Designing a minibinder against a PD(D/E)XK endonuclease domain

The target is a PD(D/E)XK endonuclease domain-containing protein from the Terrabacteria group.

Target sequence: MKIKPYERKIIVEFLSNELCMSDKEISGIFDVTRSSITHYRKYHGIKKPLSIGRRGELICVNRLRKLGFTVDDMNIDDPSMPYDLLIDGKIKVEIKTSTINKNDDFSFTFSNAKKNGCRLNERVVELENGRTVKKYSYFADYFVLVGIELDEINFWVIPTDYYPVGTQSITLKPNSKSVFKNNFGLLKED

Starting binder: DDDDARTERLLRRLWRRYAAITGLSPDDDDDDDDSAPFDPEILLSYLDPDSPEARELRAMMRAAPGRPFTRAEQKAAFFILISFLLRQ

Folding the sequences together gives this model.
């Protein structure tokens, strides 16, 4: 009997590592349940690749360098920095990454759960529901929001002060018209 | 209904995802040589070294000594790998 493709370690590793595919996306390729892929991965000791957030950061670095920007990846150069990328030595960027959901949109989360012993300061807002949100304009000039689909990568470049302070999340559709969609020109400030 | 047609559509979709993730332009006739680095050794590492696919990819690499793969070569290398993985 022929072994199904998803039952081979190499196939799952390639799709996860090199294509940044979630277990859900892989299961859709092979028409099986997501739990089948997850159990197969765990049973064979296949480690998850870089987090989807870190993959979104690397995707963004690659796109910006292709567009001619000098990009310093702070996650490599100085992980203590409160922003992800430094563009042309000047512009600070925070990256948020989402994958397409069942409603065909992307949900980008700005809030965090408040941990015991978490220190609040003037740069963080505590919400009525107990969650916290950074005042992102204190840390970065722009968001770059990365929406990952199977065969398309979506980008939005948005000033960090565009949304009201304390905004917990936003939802974007891949086909929505937006002045921010692919607007990397905002990062070319003199 | 045709398994070959379904496989071909899947290959094109996976190529588009790979190109987008690596900074290549998946749909254009782009002449830009400044694409993100393409490392065929990574693709080769997923192939059975004794396979016809590995032999073909190594031949492509030998035909491009000291230069980056063209867009067409990158796509061909990717299709070699994915066809191997799906055939398994």
């Amino acid at each position: 009997m022929k072994i199904k493709p998803y039952e081979r370690k190499i196939i799952v590793e390639f799709l996860s590592n090199e294509l940044c595919m979630s277990d859900k996306e892989i299961s859709g390729i092979f028409d099986v349940t997501r739990s089948s892929i997850t159990h197969y991965r765990k049973y064979h000791g296949i480690k998850k690749p870089l987090s989807i957030g870190r993959r979104g950061e690397l995707i963004c670095v690659n796109r910006l360098r292709k567009l001619g920007f000098t990009v310093d990846d702070m996650n490599i150069d100085d992980p203590s920095m409160p922003y992800d990328l430094l563009i042309d030595g000047k512009i600070k960027v925070e990256i948020k990454t989402s994958t397409i959901n069942k409603n065909d949109d992307f949900s980008f989360t700005f809030s965090n759960a408040k941990k015991n012993g978490c220190r609040l300061n003037e740069r963080v807002v505590e919400l009525e529901n107990g969650r916290t949100v950074k005042k992102y304009s204190y840390f970065a000039d722009y968001f770059v929001l990365v929406g990952i689909e199977l065969d398309e990568i979506n980008f939005w470049v948005i000033p960090t002060d565009y949304y009201p302070v304390g905004t917990q999340s936003i939802t974007l559709k891949p086909n929505s018209k937006s002045v921010f969609k692919n607007n990397f020109g905002l990062l070319k400030e003199d | 209904d045709d398994d070959d047609a379904r496989t071909e559509r899947l290959l094109r979709r996976l190529w588009r995802r790979y190109a987008a993730i690596t900074g290549l332009s998946p749909d254009d006739d782009d002449d830009d040589d400044d694409s993100a680095p393409f490392d065929p050794e990574i693709l080769l590492s997923y192939l059975d070294p004794d396979s016809p696919e590995a032999r073909e990819l190594r031949a492509m690499m030998r035909a491009a000594p000291g230069r980056p793969f063209t867009r067409a070569e990158q796509k061909a290398a990717f299709f070699i790998l994915i066809s191997f993985l799906l055939r398994q």

All structures and binding effects described here come from computation, and none has been measured.

Trial 1. What does R17K/D32N/R87N do to the starting binder, our first working design? Prediction: the modelled interface deteriorates. In the binder's first helix, R17 hydrogen-bonds to the backbone of target L19, C20 and E149, touches L150 and forms a salt bridge with E25. Lysine keeps only the salt bridge and sits near the like-charged target R55, while binder R13 loses its bridge to target D151. Positions 32 and 87 make no stable contact, so the likely cause is losing arginine's broad, hydrogen-bonding tip.

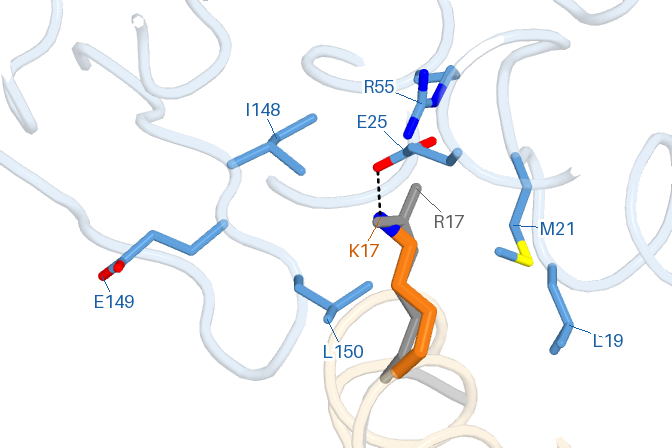
R17K is shown near target L19, E25, R55 and E149, with the old side chain gray, the new one orange and target residues blue. Each close-up shows one of several predicted models, with close polar atoms joined by dashes; some don't hold up in repeat predictions, and the text doesn't count them.

Trial 2. How does the binder fare with L14Y/R17V/F78V? Prediction: it is a far poorer predicted binder, with no reliable placement on the target. Originally, binder L14 rests against target L19, and F78, in the fourth helix, covers target F14 and L19. The substitutions enlarge one hydrophobic side chain, shrink the other and remove arginine's polar tip. Any of these could contribute, and all are dropped.

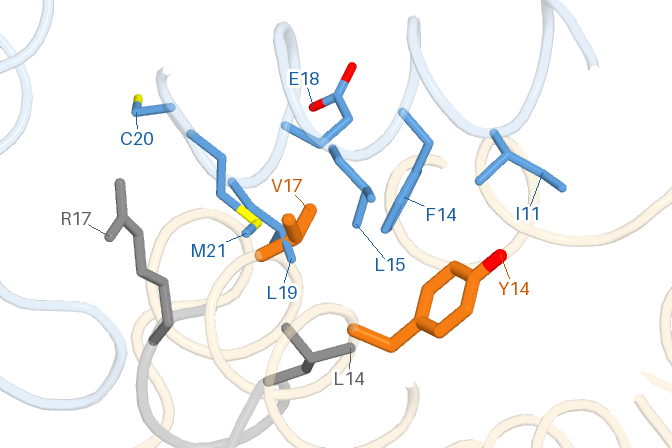
R17V and L14Y are laid onto the earlier pose, near target F14, L19, C20 and M21.

Trial 3. Does D33E, in the binder's acidic loop, matter? Prediction: the modelled interface is essentially unchanged. Neither side chain holds a contact with the target, and the charge stays the same. Binder L14 picks up target M21 without evident benefit, and D33 stays.

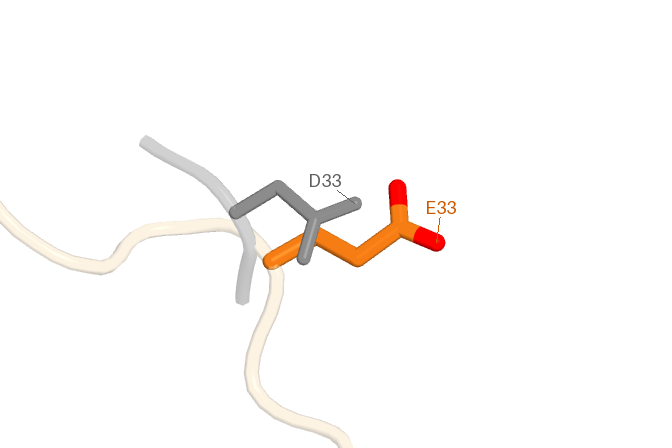
D33E is shown with the old binder laid onto the new pose and no target residue close enough to draw.

Trial 4. What follows from I21G in the first helix? Prediction: this is expected to be a much weaker binder, and no dependable bound pose emerges. Binder I21 nestles against target L19, C20 and I59 while its backbone hydrogen-bonds to N62. Glycine offers that hydrophobic patch no side chain and also tends to loosen helices, either of which could explain the result. I21 is retained.

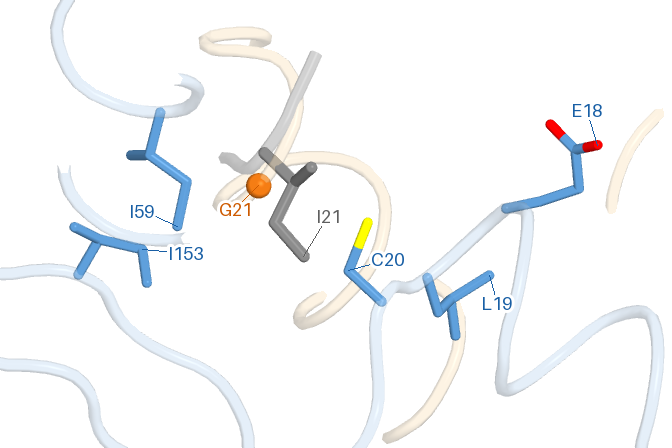
I21G is shown beside target L19, C20 and I59.

Trial 5. What about R13E/L85P/L86R? Prediction: the variant is neither a better nor a poorer predicted binder, so it is set aside. Binder E13 trades a salt bridge with target D151 for a like-charge approach. P85 gives up leucine's contacts with target I10, I11 and F14, and R86 makes no lasting contact. The pose shifts, however, bringing binder L14, R17 and Y18 against target M21, D151 and F14, respectively, which may offset the losses.

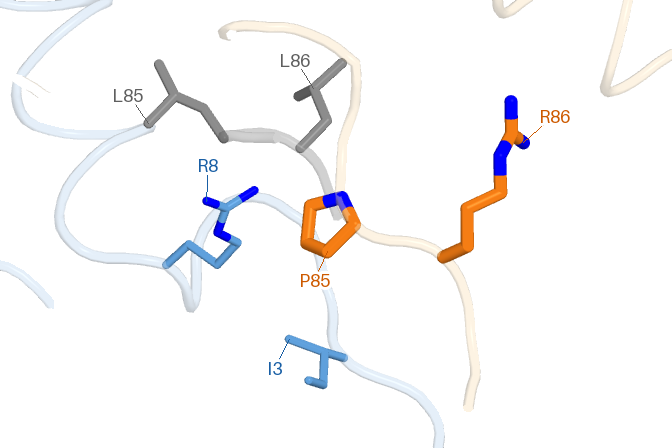
L85P and L86R are shown near target I3 and R8, with the old binder laid onto the new pose.

Trial 6. Does S35A/L81T change anything? Prediction: the modelled interface holds level. Binder loop position 35 only grazes target K66, as serine or as alanine. In the fourth helix, T81 lies against target F14 just as leucine does, suggesting that a smaller, branched side chain suffices here. Neither substitution is adopted.

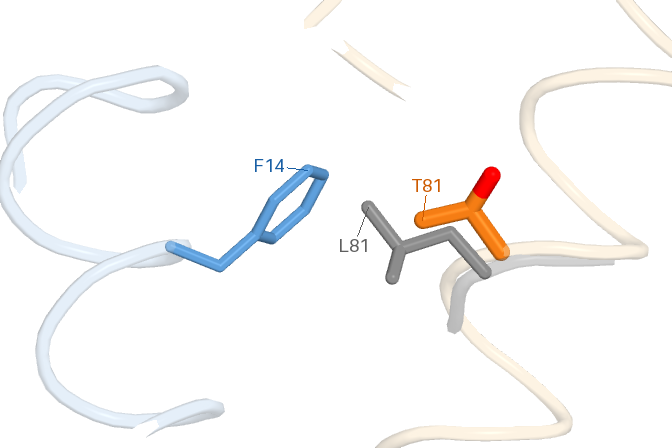
L81T is shown next to target F14.

Trial 7. What happens with R87H/Q88D at the binder's C-terminus? Prediction: expected binding stays about the same. Binder Q88 touches target R8 and makes a backbone hydrogen bond with it, whereas D88 merely brushes target I3. Position 87 remains out of contact, and binder L86 gains target M1. The tail seems able to trade contacts at little cost, and the working design stands.

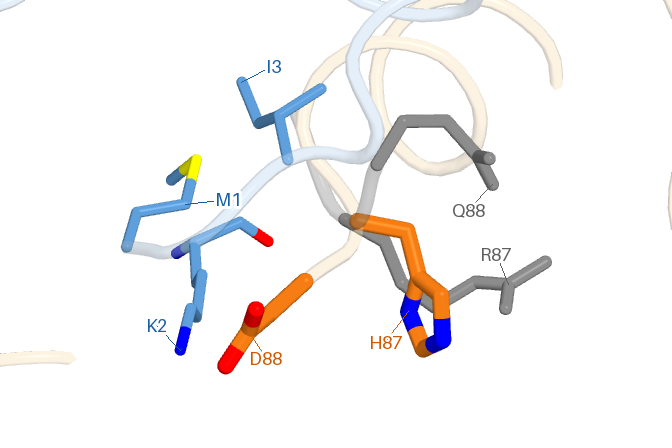
Q88D and R87H are shown near target M1, K2 and I3, with the old binder laid onto the new pose.

Trial 8. How does the fourth helix take F78L/L85I? Prediction: the result is a poorer predicted binder. Both binder positions still meet target F14, but L78 no longer reaches L19, and I85 keeps I11 while losing I10. Even exchanges among hydrophobic residues can thus thin the packing. Since trial 5 tolerates greater losses at 85, the missing ring at 78 is the likelier cause, though it is not tested alone. Both are discarded.

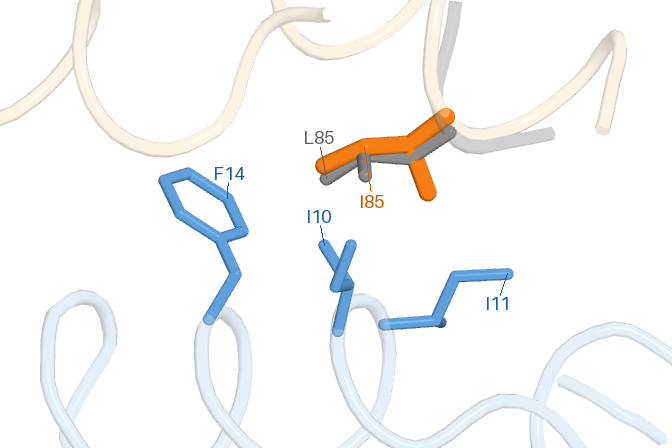
L85I is shown against target I10, I11 and F14.

Trial 9. What is the effect of R13N/Y46L? Prediction: the modelled interface deteriorates. From the binder's second helix, Y46 lies across target I10, E13, F14 and E18 and hydrogen-bonds to E18; leucine maintains none of this. Binder N13 also loses the salt bridge to target D151. That bridge disappears in trial 5 without a net penalty, so suspicion falls mainly on losing tyrosine's ring and hydroxyl. The pair is rejected.

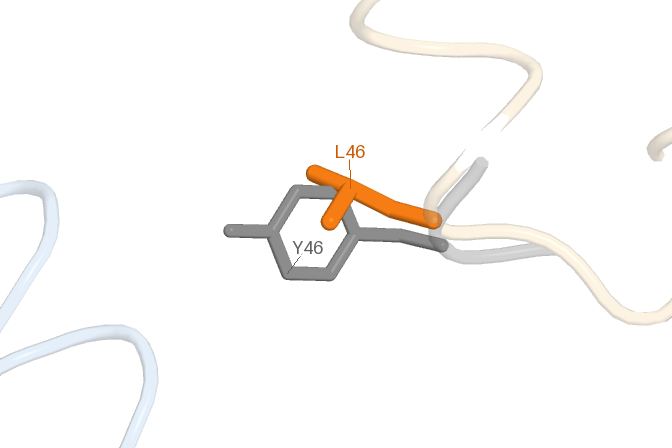
Y46L is shown with the old binder laid onto the new pose and no target residue within drawing range.

Trial 10. What does R17W do on its own? Prediction: it is expected to make a weaker binder. Tryptophan spreads over target L19, M21, E25, R55, I148 and L150 and keeps the hydrogen bond to the L19 backbone. It forfeits the bonds to C20 and E149 and the E25 salt bridge, while binder L14 and I21 lose target L19 and C20, respectively. Bulk apparently cannot replace arginine's polar network, and R17 stays.

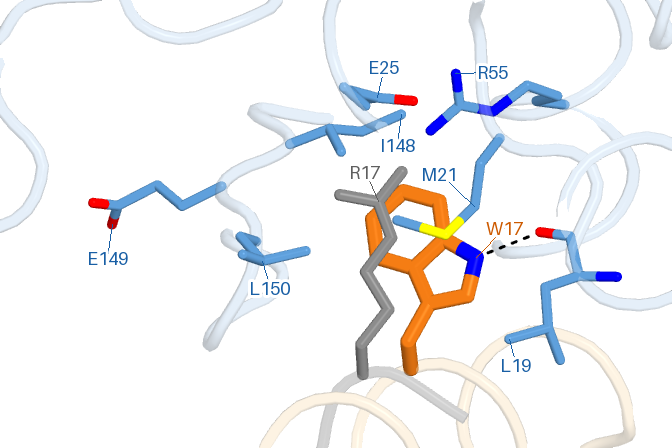
R17W is shown among target L19, M21, E25, R55, I148 and L150.

Trial 11. Where does G23E/Q88W lead? Prediction: to a poorer predicted binder, which is not kept. Just past the binder's first helix, G23 makes a backbone hydrogen bond with target K66. Glutamate instead contacts N62, R63 and K66, gaining a hydrogen bond and a salt bridge with R63. Binder W88 largely lets go of target R8, a loss tolerated in trial 7. The contacts do not explain the decline; perhaps the loop needs glycine's flexibility.

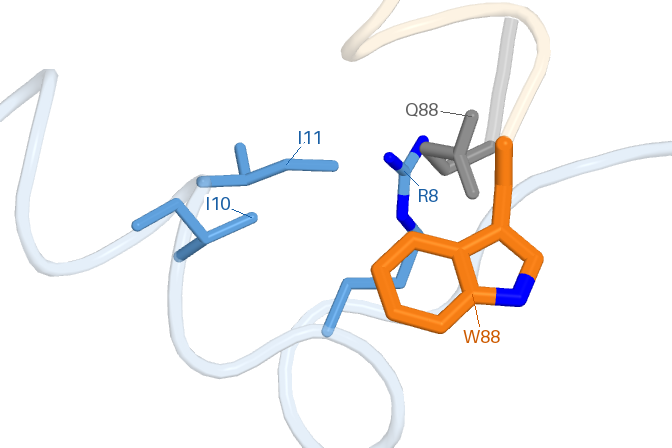
Q88W is shown near target R8, I10 and I11.

Trial 12. How does R17Q/F78Y/L85V compare with the working design? Prediction: the modelled interface deteriorates. Binder Q17 hydrogen-bonds to target R55 and the E149 backbone, but misses L19, C20 and the E25 salt bridge. Binder Y78 keeps target F14 but loses L19, and V85 exchanges target I10 and F14 for R8. Gains elsewhere along the first helix do not compensate. The blame cannot be divided, although the result fits the earlier replacements of R17, and none of the three is kept.

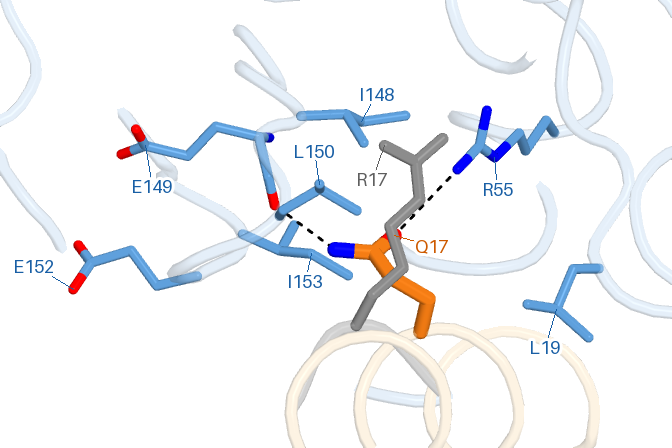
R17Q is shown near target L19, R55, E149 and L150.

Trial 13. What comes of I21V? Prediction: this is a better predicted binder, and it becomes the working design. Binder V21 retains target C20 and I59 and the backbone hydrogen bond to N62, though it releases L19. Meanwhile binder R17 gains a hydrogen bond to the target L150 backbone, and binder L86 meets target I11. Unlike glycine, valine still supplies a branched hydrophobic group, and its smaller size may let the helix settle more snugly.

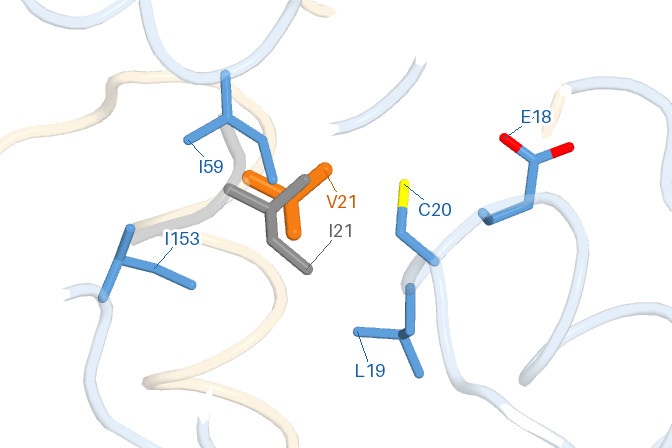
I21V is shown beside target L19, C20 and I59.

Trial 14. What does Y18F/E53Q bring? Prediction: the modelled interface improves, and both substitutions are carried forward. Binder F18 rests on target L19 as tyrosine does, while position 53, in the third helix, stays away from the target. Binder V21 regains target L19, T7 reaches target M1, and G23 makes a backbone hydrogen bond with target R63. Shedding a hydroxyl beside a leucine plausibly helps, but E53Q also removes a charge, and their effects are not separated.

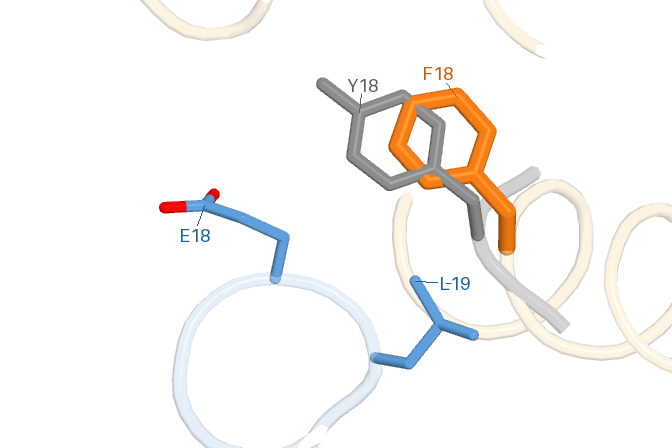
Y18F is shown next to target E18 and L19.

Trial 15. What happens with A36P/P37N/L81V? Prediction: the variant is expected to be a stronger binder, and all three join the working design. In the binder's loop, P36 keeps alanine's contact with target K66. N37 touches target N62 and hydrogen-bonds to its backbone, where proline has no stable contact. Binder D34 gains a backbone hydrogen bond with target K66 as S35 loses its own bond there. Binder V81 still meets target F14, though I42 leaves target E18. Better loop anchoring is a reasonable inference, but no substitution earns sole credit.

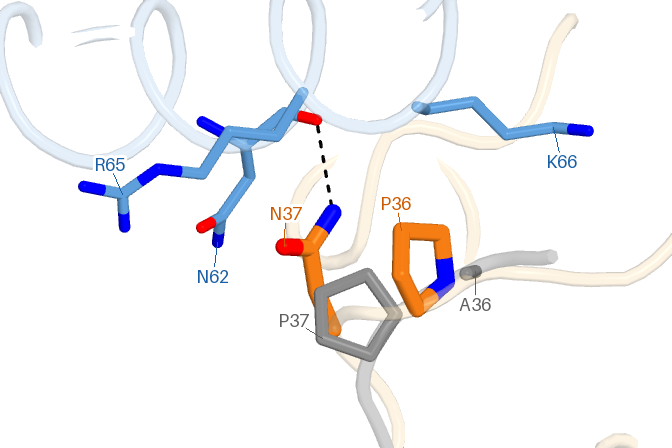
P37N and A36P are shown near target N62, R65 and K66.

Trial 16. How does the working design respond to D33W/F78M/L86V? Prediction: the modelled interface deteriorates sharply. Binder D33, out of contact in trial 3, now forms a salt bridge with target K66. Tryptophan can only lean on that lysine, and the bond from binder D34 goes too. Binder M78 still touches target F14, while V86 loses leucine's faint contacts. Binder R17 and V21 also stop packing against target L19. Damage to both the loop and the hydrophobic center may explain the large drop, and all three are dropped.

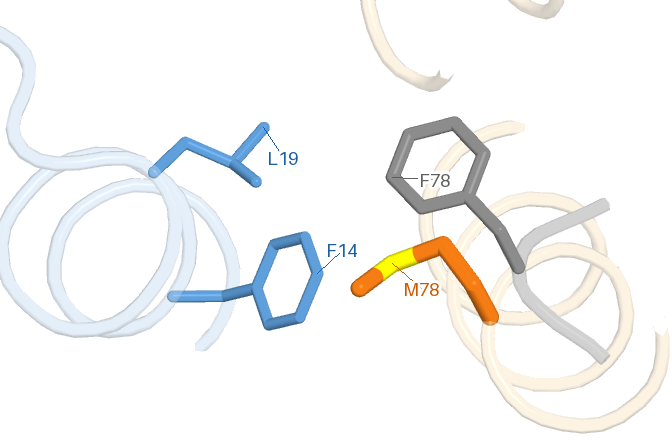
F78M is shown near target F14 and L19.

Trial 17. Does A20G/Q88E make a difference? Prediction: expected binding hardly moves. Binder G20 has only a glancing contact with target I153, against which alanine sits, and E88 loses most of its hold on target R8. Binder R17 also gives up its bond to target L150. These contacts seem individually dispensable, and the working design remains as it is.

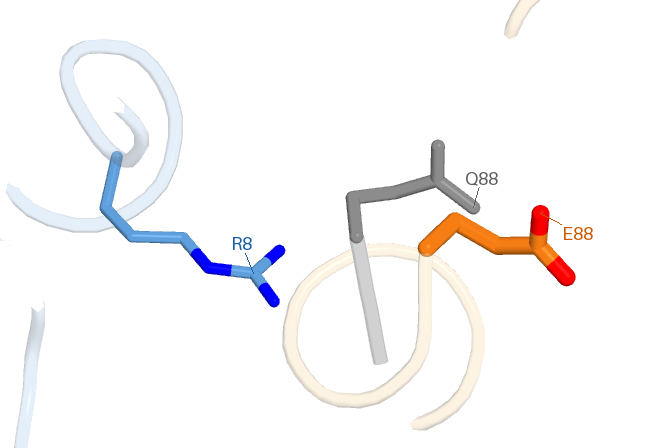
Q88E is shown beside target R8.

Trial 18. What about D1S/D29E/R71Y? Prediction: the modelled interface is much the same. These binder positions lie at the N-terminus, in the acidic loop and in the fourth helix. None engages the target before or after, which probably explains the indifference, and none of the substitutions is adopted.

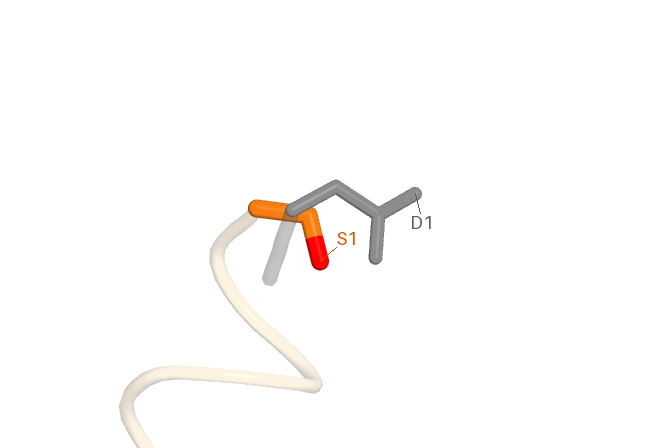
D1S is shown with no target residue close enough to draw.

The best design overall comes from trial 15. It carries Y18F/I21V/A36P/P37N/E53Q/L81V and is a far better predicted binder than the start, with a confidently modelled interface.

Final binder: DDDDARTERLLRRLWRRFAAVTGLSPDDDDDDDDSPNFDPEILLSYLDPDSPQARELRAMMRAAPGRPFTRAEQKAAFFIVISFLLRQ

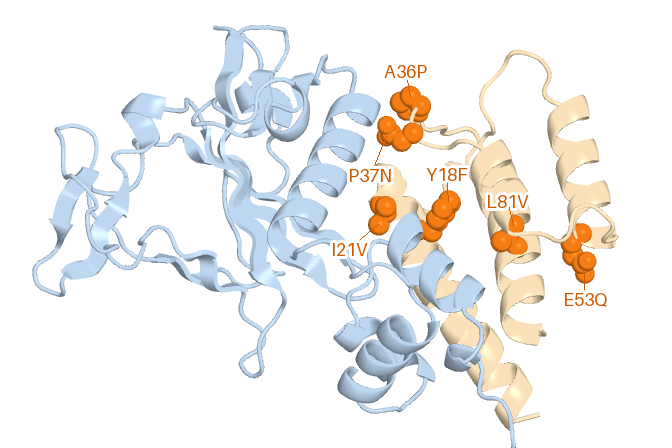
The whole final complex is shown with the target pale blue, the binder pale orange and the side chains that differ from the start as orange spheres.

What does this target want from a binder? The predictions favor arginine at binder position 17, where it can reach target E25 and the backbone of L19, C20, E149 and L150. They favor a compact, branched hydrophobic residue at 21, preferably valine, against target C20 and I59. These two positions have the firmest evidence, because each is changed alone.

The predictions also favor hydrophobic cover for target L19, from binder L14 and F18, and for target F14, from binder L43, Y46, F78, V81, I82 and L85. Within that group, tyrosine at 46 adds a hydrogen bond to target E18, phenylalanine appears preferable at 78, and 81 accepts smaller side chains. Near target N62, R63 and K66, the favored binder loops have glycine at 23, an acid at 33, proline at 36 and asparagine at 37, although these are judged mainly in combination.

The models argue against replacing R17, stripping the side chain from 21, or giving up Y46, F78 or the acid at 33. Changes at the binder's termini offer little predicted gain, and added contacts alone do not guarantee a better predicted binder.